Antibody Fv substitutions against an archaeal glutaredoxin

Target, glutaredoxin from Archaea: MKAEIWTWRACPYCKKAKQILKKNKIEFTEHVMDHNQAELTKIQHKYDHYTVPIILLGRKFIGGCDELIELEKSGKLN

Starting Fv, numbered sequentially along each chain: VH: QVQLVESGAEVKKPGSSVKVSCKASGGTSDNYLNSWVRQAPGRGLEWMGRFLHMFGIANYAQNFPGRVTITADKSTSTVYMELRSLTSDDTAVYYCARHDPDDATYVWGQGTMVTVSS VL: AIRMTQSPSTLSASVGDRVTITCRASQTIFGYLAWYQQKPGKAPKLLIYDASNLESGVPSRFSGSGSGTEFTLTISSLQPDDFATYYCQQYTSSNSRTFGQGTRLEIK

All structures and effects described here were computed with a structural model and are plausible predictions that no experiment has checked.

1. Light-chain Asn53→Tyr was predicted to leave binding essentially unchanged. In CDR-L2, the asparagine had only grazed Thr41 on a target helix, whereas the larger tyrosine ring lay against it. Heavy-chain Leu52 also picked up a contact with target Ile62. The added contact apparently counted for little, and the starting design remained the current lead.

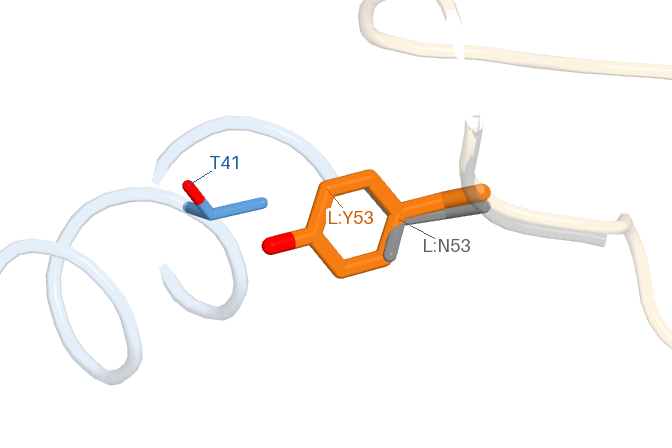
Light-chain Asn53→Tyr beside target Thr41, with the old side chain in gray, the new one in orange and target residues in blue. Throughout, dashed lines are the polar contacts of just the one model drawn; the discussion ignores those that don't recur across predictions.

2. Light-chain Arg97→His was expected to reduce affinity sharply. From CDR-L3, the arginine had formed a salt bridge with Asp48 in a target loop and hydrogen-bonded to that residue's backbone. The mutant could not be placed reliably on the target. Histidine is shorter and mostly uncharged at neutral pH, so it probably could neither reach the aspartate nor balance its charge. Arg97 was retained.

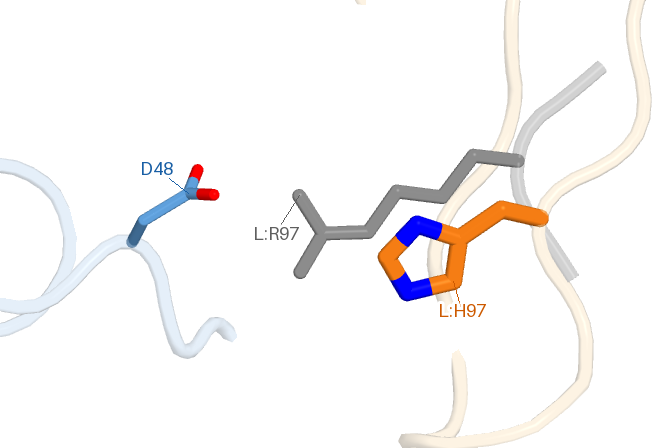
Light-chain Arg97→His, shown with target Asp48.

3. For light-chain Glu55→Pro, the predicted effect was negative. The glutamate, in CDR-L2, had made a hydrogen bond to His45 on a target helix, and without it the model gave no dependable binding arrangement. Proline has no polar side-chain group and also restricts the backbone, so either the missing bond or a distorted loop could have been responsible. The substitution was dropped.

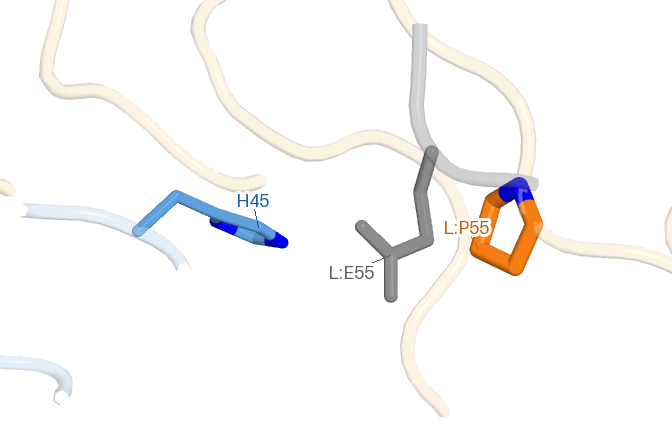
Light-chain Glu55→Pro, shown with target His45.

4. Light-chain Tyr91→Phe had a neutral predicted effect. Both rings rested against Tyr50 of the target loop from this CDR-L3 position, and the contact between heavy-chain Leu52 and target Ile62 appeared again. Since phenylalanine is tyrosine without the hydroxyl, the result suggested that this group contributed little and that the contact was mainly nonpolar. The current lead stayed as it was.

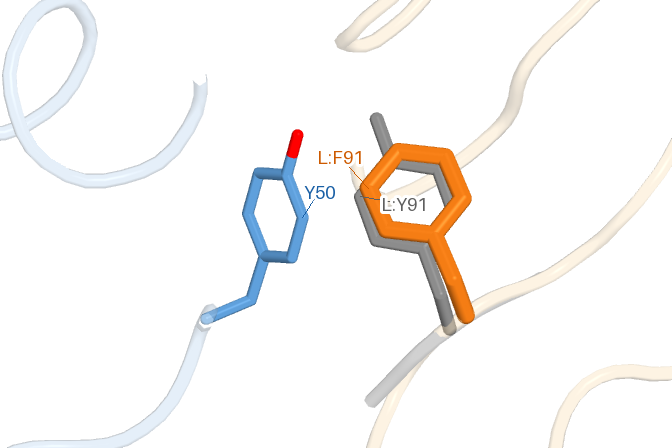
Light-chain Tyr91→Phe, shown with target Tyr50.

5. Heavy-chain Pro101→Ala was predicted to diminish binding greatly. The proline had sat in CDR-H3 with its ring against Lys46 and Tyr47 of the target helix. With alanine, the position of the Fv on the target became uncertain. Alanine offers less nonpolar surface and allows more backbone motion, so the proline may have both filled this spot and held the loop in shape. It was kept.

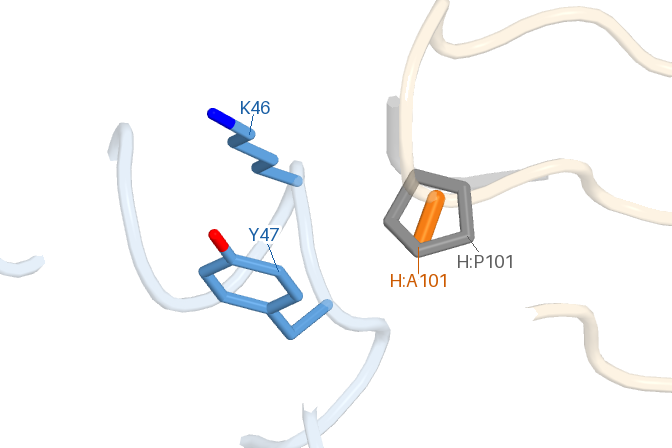
Heavy-chain Pro101→Ala, shown with target Lys46 and Tyr47.

6. The heavy-chain His99→Tyr mutant was expected to have reduced affinity. This CDR-H3 histidine had hydrogen-bonded to the backbone of target Lys46, and no trustworthy complex emerged for the mutant. Tyrosine can also donate a hydrogen bond, but its hydroxyl lies farther out on a bigger ring. The site seemed to need a donor of the histidine's size and reach, and the mutant was set aside.

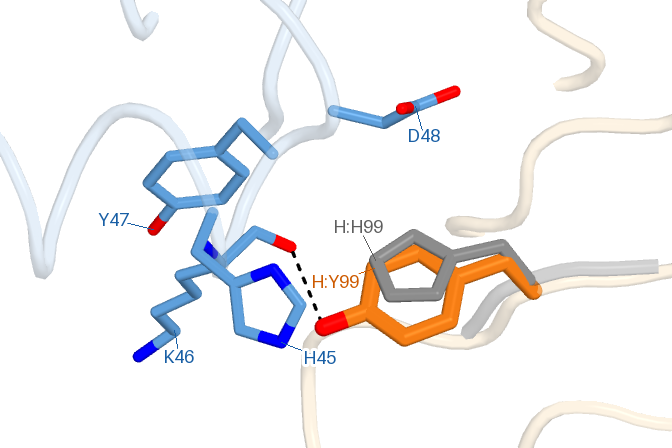
Heavy-chain His99→Tyr, shown with target His45, Lys46, Tyr47 and Asp48.

7. Heavy-chain Asn31→Tyr was predicted to boost binding. The CDR-H1 asparagine had touched only Lys60 on a target strand. Tyrosine kept that contact, extended it to Phe61 and formed a hydrogen bond to the Phe61 backbone. A broad ring with a polar tip plausibly suited a strand that offered both nonpolar side-chain surface and an available backbone group. Elsewhere, heavy-chain Asp102 gained a salt bridge with target Lys60, while heavy-chain Pro101 lost touch with target Lys46. Heavy-chain Leu52 also met target Ile62, although that contact had already appeared in mutants with no predicted gain. This mutant became the current lead.

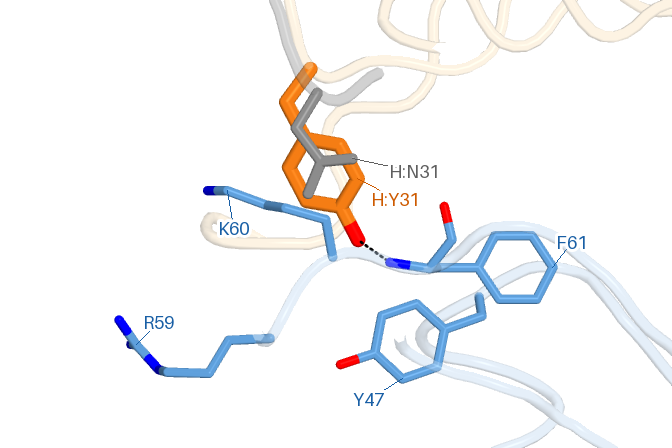
Heavy-chain Asn31→Tyr, shown with target Tyr47, Arg59, Lys60 and Phe61.

8. The predicted effect of light-chain Tyr32→His was positive. Like the tyrosine before it, the CDR-L1 histidine leaned on target Tyr50, so the local contacts did not explain the difference. The visible gain lay in the other chain, where heavy-chain Arg50 added a salt bridge with target Asp48. The smaller ring may have let the target loop settle more favorably between the two chains. The substitution was carried forward alongside heavy-chain Tyr31.

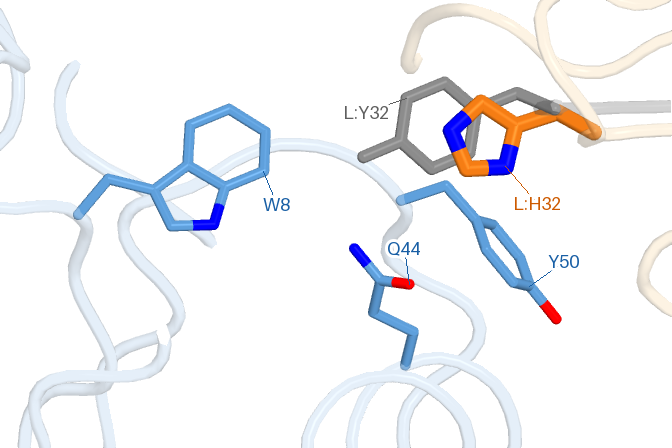
Light-chain Tyr32→His, shown with target Trp8, Gln44 and Tyr50.

9. With light-chain Ser94→Asn, expected affinity stayed about level with that of the current lead. The CDR-L3 serine had made only glancing contact with target His49 and Glu67. Asparagine lay against His49 and hydrogen-bonded to Thr51 and to the backbone of Tyr50, all in the target loop. These new bonds may have done little more than repay the cost of stripping water from the polar groups involved. The substitution was not adopted.

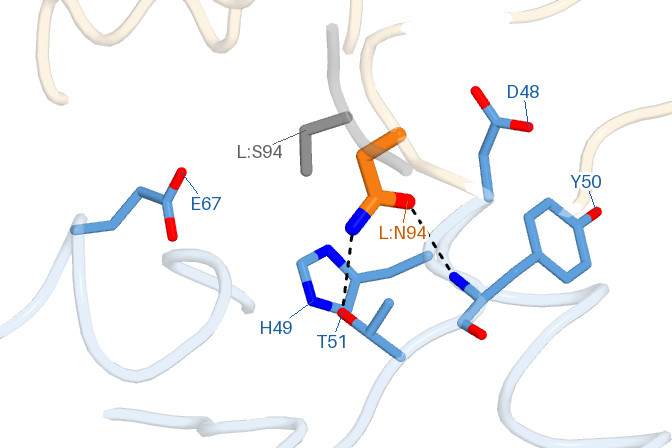
Light-chain Ser94→Asn, shown with target Asp48, His49, Tyr50, Thr51 and Glu67.

10. Heavy-chain His99→Arg was predicted to diminish binding. Where histidine had bonded to the backbone of target Lys46, the longer arginine bonded to the backbone of His45 instead. The salt bridge from heavy-chain Arg50 to target Asp48 disappeared, as did the contact of heavy-chain Phe55 with target Leu71. As with tyrosine at this position, a larger side chain seemed to fit poorly, here perhaps shifting the surrounding interface. His99 stayed.

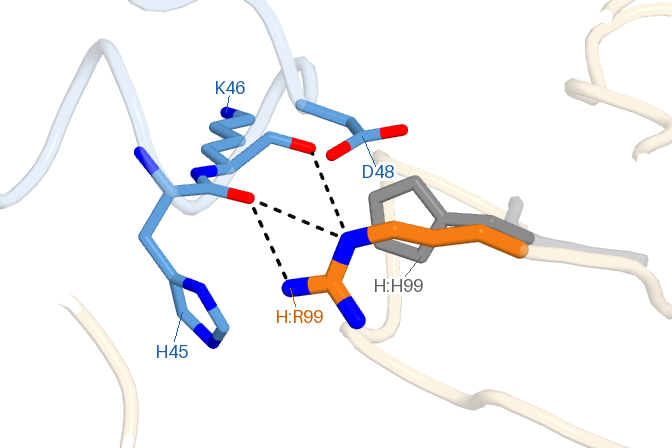
Heavy-chain His99→Arg, shown with target His45, Lys46 and Asp48.

11. A large drop in affinity was expected for heavy-chain Arg50→Gly. In the current lead, this CDR-H2 arginine gripped the target loop through a salt bridge with Asp48 and hydrogen bonds to the Asp48 backbone and to His49. Glycine has no side chain to supply any of these, and the model could not settle on a convincing complex. Taken with the light-chain Arg97 result, this suggested that Asp48 needed an arginine from each chain. The mutant was discarded.

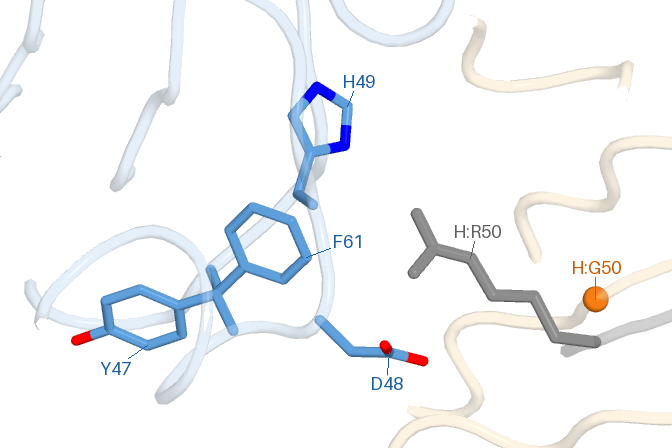
Heavy-chain Arg50→Gly, shown with target Tyr47, Asp48, His49 and Phe61.

12. Light-chain Ser94→Ala was predicted to make little difference to binding. The serine's faint contacts with target His49 and Glu67 gave way to an alanine with no consistent partner on the target. Neither adding polar contacts with asparagine nor removing the hydroxyl had moved the prediction appreciably, so this position appeared to carry little of the interface. The current lead kept its serine.

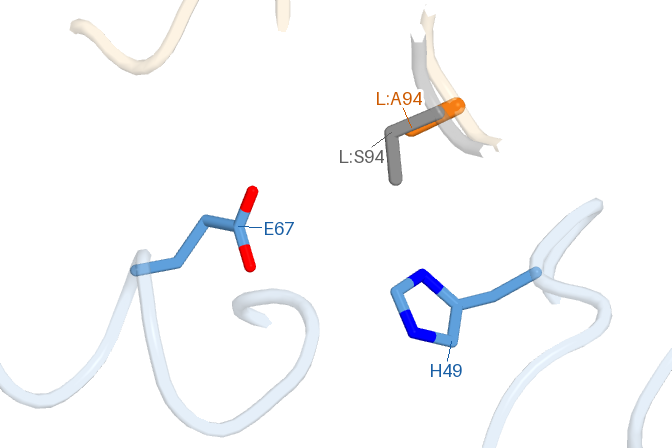
Light-chain Ser94→Ala, shown with target His49 and Glu67.

13. Light-chain Tyr91→Ile was expected to enhance affinity. Isoleucine maintained the contact with target Tyr50, and light-chain Asp50 gained a hydrogen bond to target Thr41. Phenylalanine had been neutral here in an earlier background, so losing the hydroxyl was unlikely to be the whole explanation. A smaller, branched hydrophobic side chain may have fitted Tyr50 more snugly than a ring and allowed CDR-L2 a better approach to the helix. This mutant took over as the current lead.

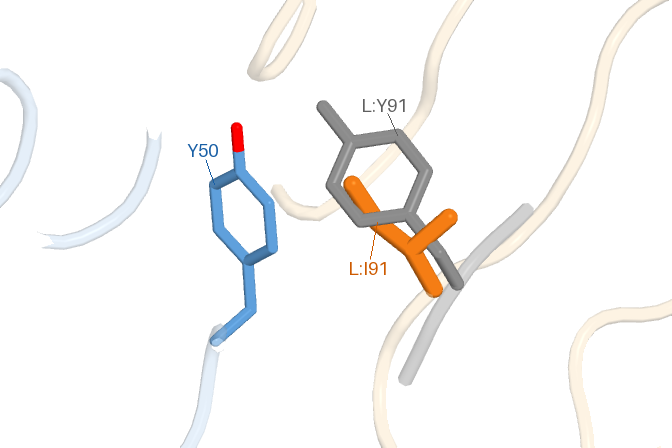
Light-chain Tyr91→Ile, shown with target Tyr50.

14. Heavy-chain His99→Arg, now in the background containing light-chain Ile91, again had a negative predicted effect. This time the arginine preserved the histidine's hydrogen bond to the backbone of target Lys46, added one to the backbone of His45 and lay against Asp48. However, heavy-chain Tyr31 lost its side-chain contact with target Phe61. In both backgrounds arginine had cost contacts elsewhere, which suggested that its bulk or charge was hard to accommodate even when it bonded well locally. The histidine was retained.

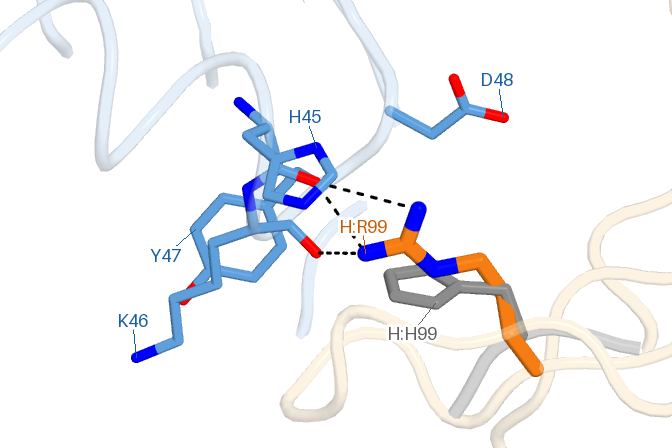
Heavy-chain His99→Arg, shown with target His45, Lys46, Tyr47 and Asp48.

15. For light-chain Asp50→Glu, no appreciable change in affinity was predicted. The CDR-L2 aspartate had contacted target Thr41 and Tyr50 and hydrogen-bonded to Thr41. Glutamate, longer by a methylene group, kept both contacts but lost the hydrogen bond, while light-chain framework Tyr49 came into contact with Thr41. The loss and gain may have offset each other, or the bond may have mattered little. The current lead was unchanged.

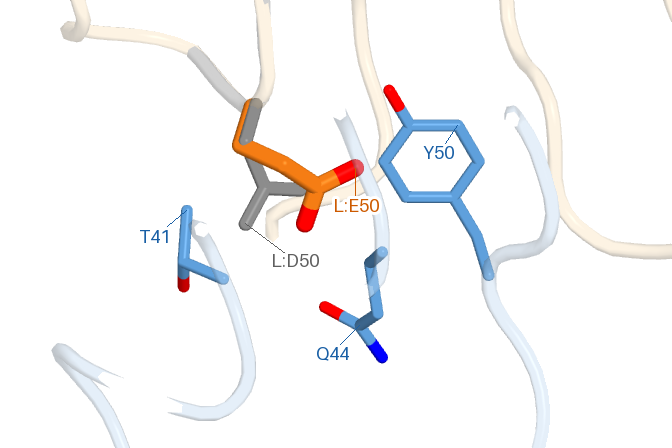
Light-chain Asp50→Glu, shown with target Thr41, Gln44 and Tyr50.

The best design overall combined heavy-chain Asn31→Tyr + light-chain Tyr32→His + light-chain Tyr91→Ile. It was predicted to bind far better than the starting Fv, although its modelled interface carried only moderate confidence.

Final Fv: VH: QVQLVESGAEVKKPGSSVKVSCKASGGTSDYYLNSWVRQAPGRGLEWMGRFLHMFGIANYAQNFPGRVTITADKSTSTVYMELRSLTSDDTAVYYCARHDPDDATYVWGQGTMVTVSS VL: AIRMTQSPSTLSASVGDRVTITCRASQTIFGHLAWYQQKPGKAPKLLIYDASNLESGVPSRFSGSGSGTEFTLTISSLQPDDFATYYCQQITSSNSRTFGQGTRLEIK

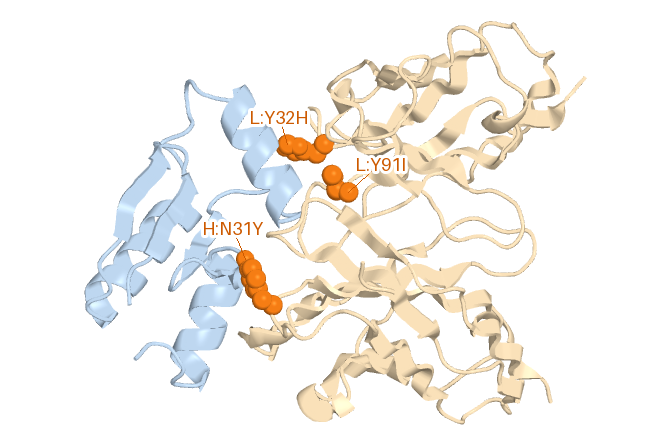
The whole final complex, with the target in pale blue, the Fv in pale orange and the side chains that differ from the start as orange spheres.

Above all, the predictions favored long, positively charged side chains at target Asp48. Heavy-chain Arg50 and light-chain Arg97 each engaged its charge and its backbone, and heavy-chain Tyr106 added a hydrogen bond in the final model. Along the adjoining target helix, they favored heavy-chain Pro101 against Tyr47, a compact donor in heavy-chain His99 for the Lys46 backbone, and a polar partner in light-chain Glu55 for His45.

Target Tyr50 was best served by side chains smaller than tyrosine that still touched it, namely histidine at light-chain 32 and isoleucine at light-chain 91. On the target strand from Lys60 to Ile62, the predictions favored a tyrosine at heavy-chain 31 that could both cover Phe61 and bond to its backbone. Heavy-chain Leu33, Leu52, Met54, Phe55 and Ile57 supplied further hydrophobic contact along this strand, and heavy-chain Asn59 bonded to target Glu67, but none of these was varied.

The predictions argued against replacing either arginine with a shorter side chain, removing the CDR-H3 proline, putting proline at light-chain 55 or enlarging heavy-chain 99. Light-chain positions 50, 53 and 94 tolerated the substitutions tried, but extra length or extra contacts there brought no predicted gain.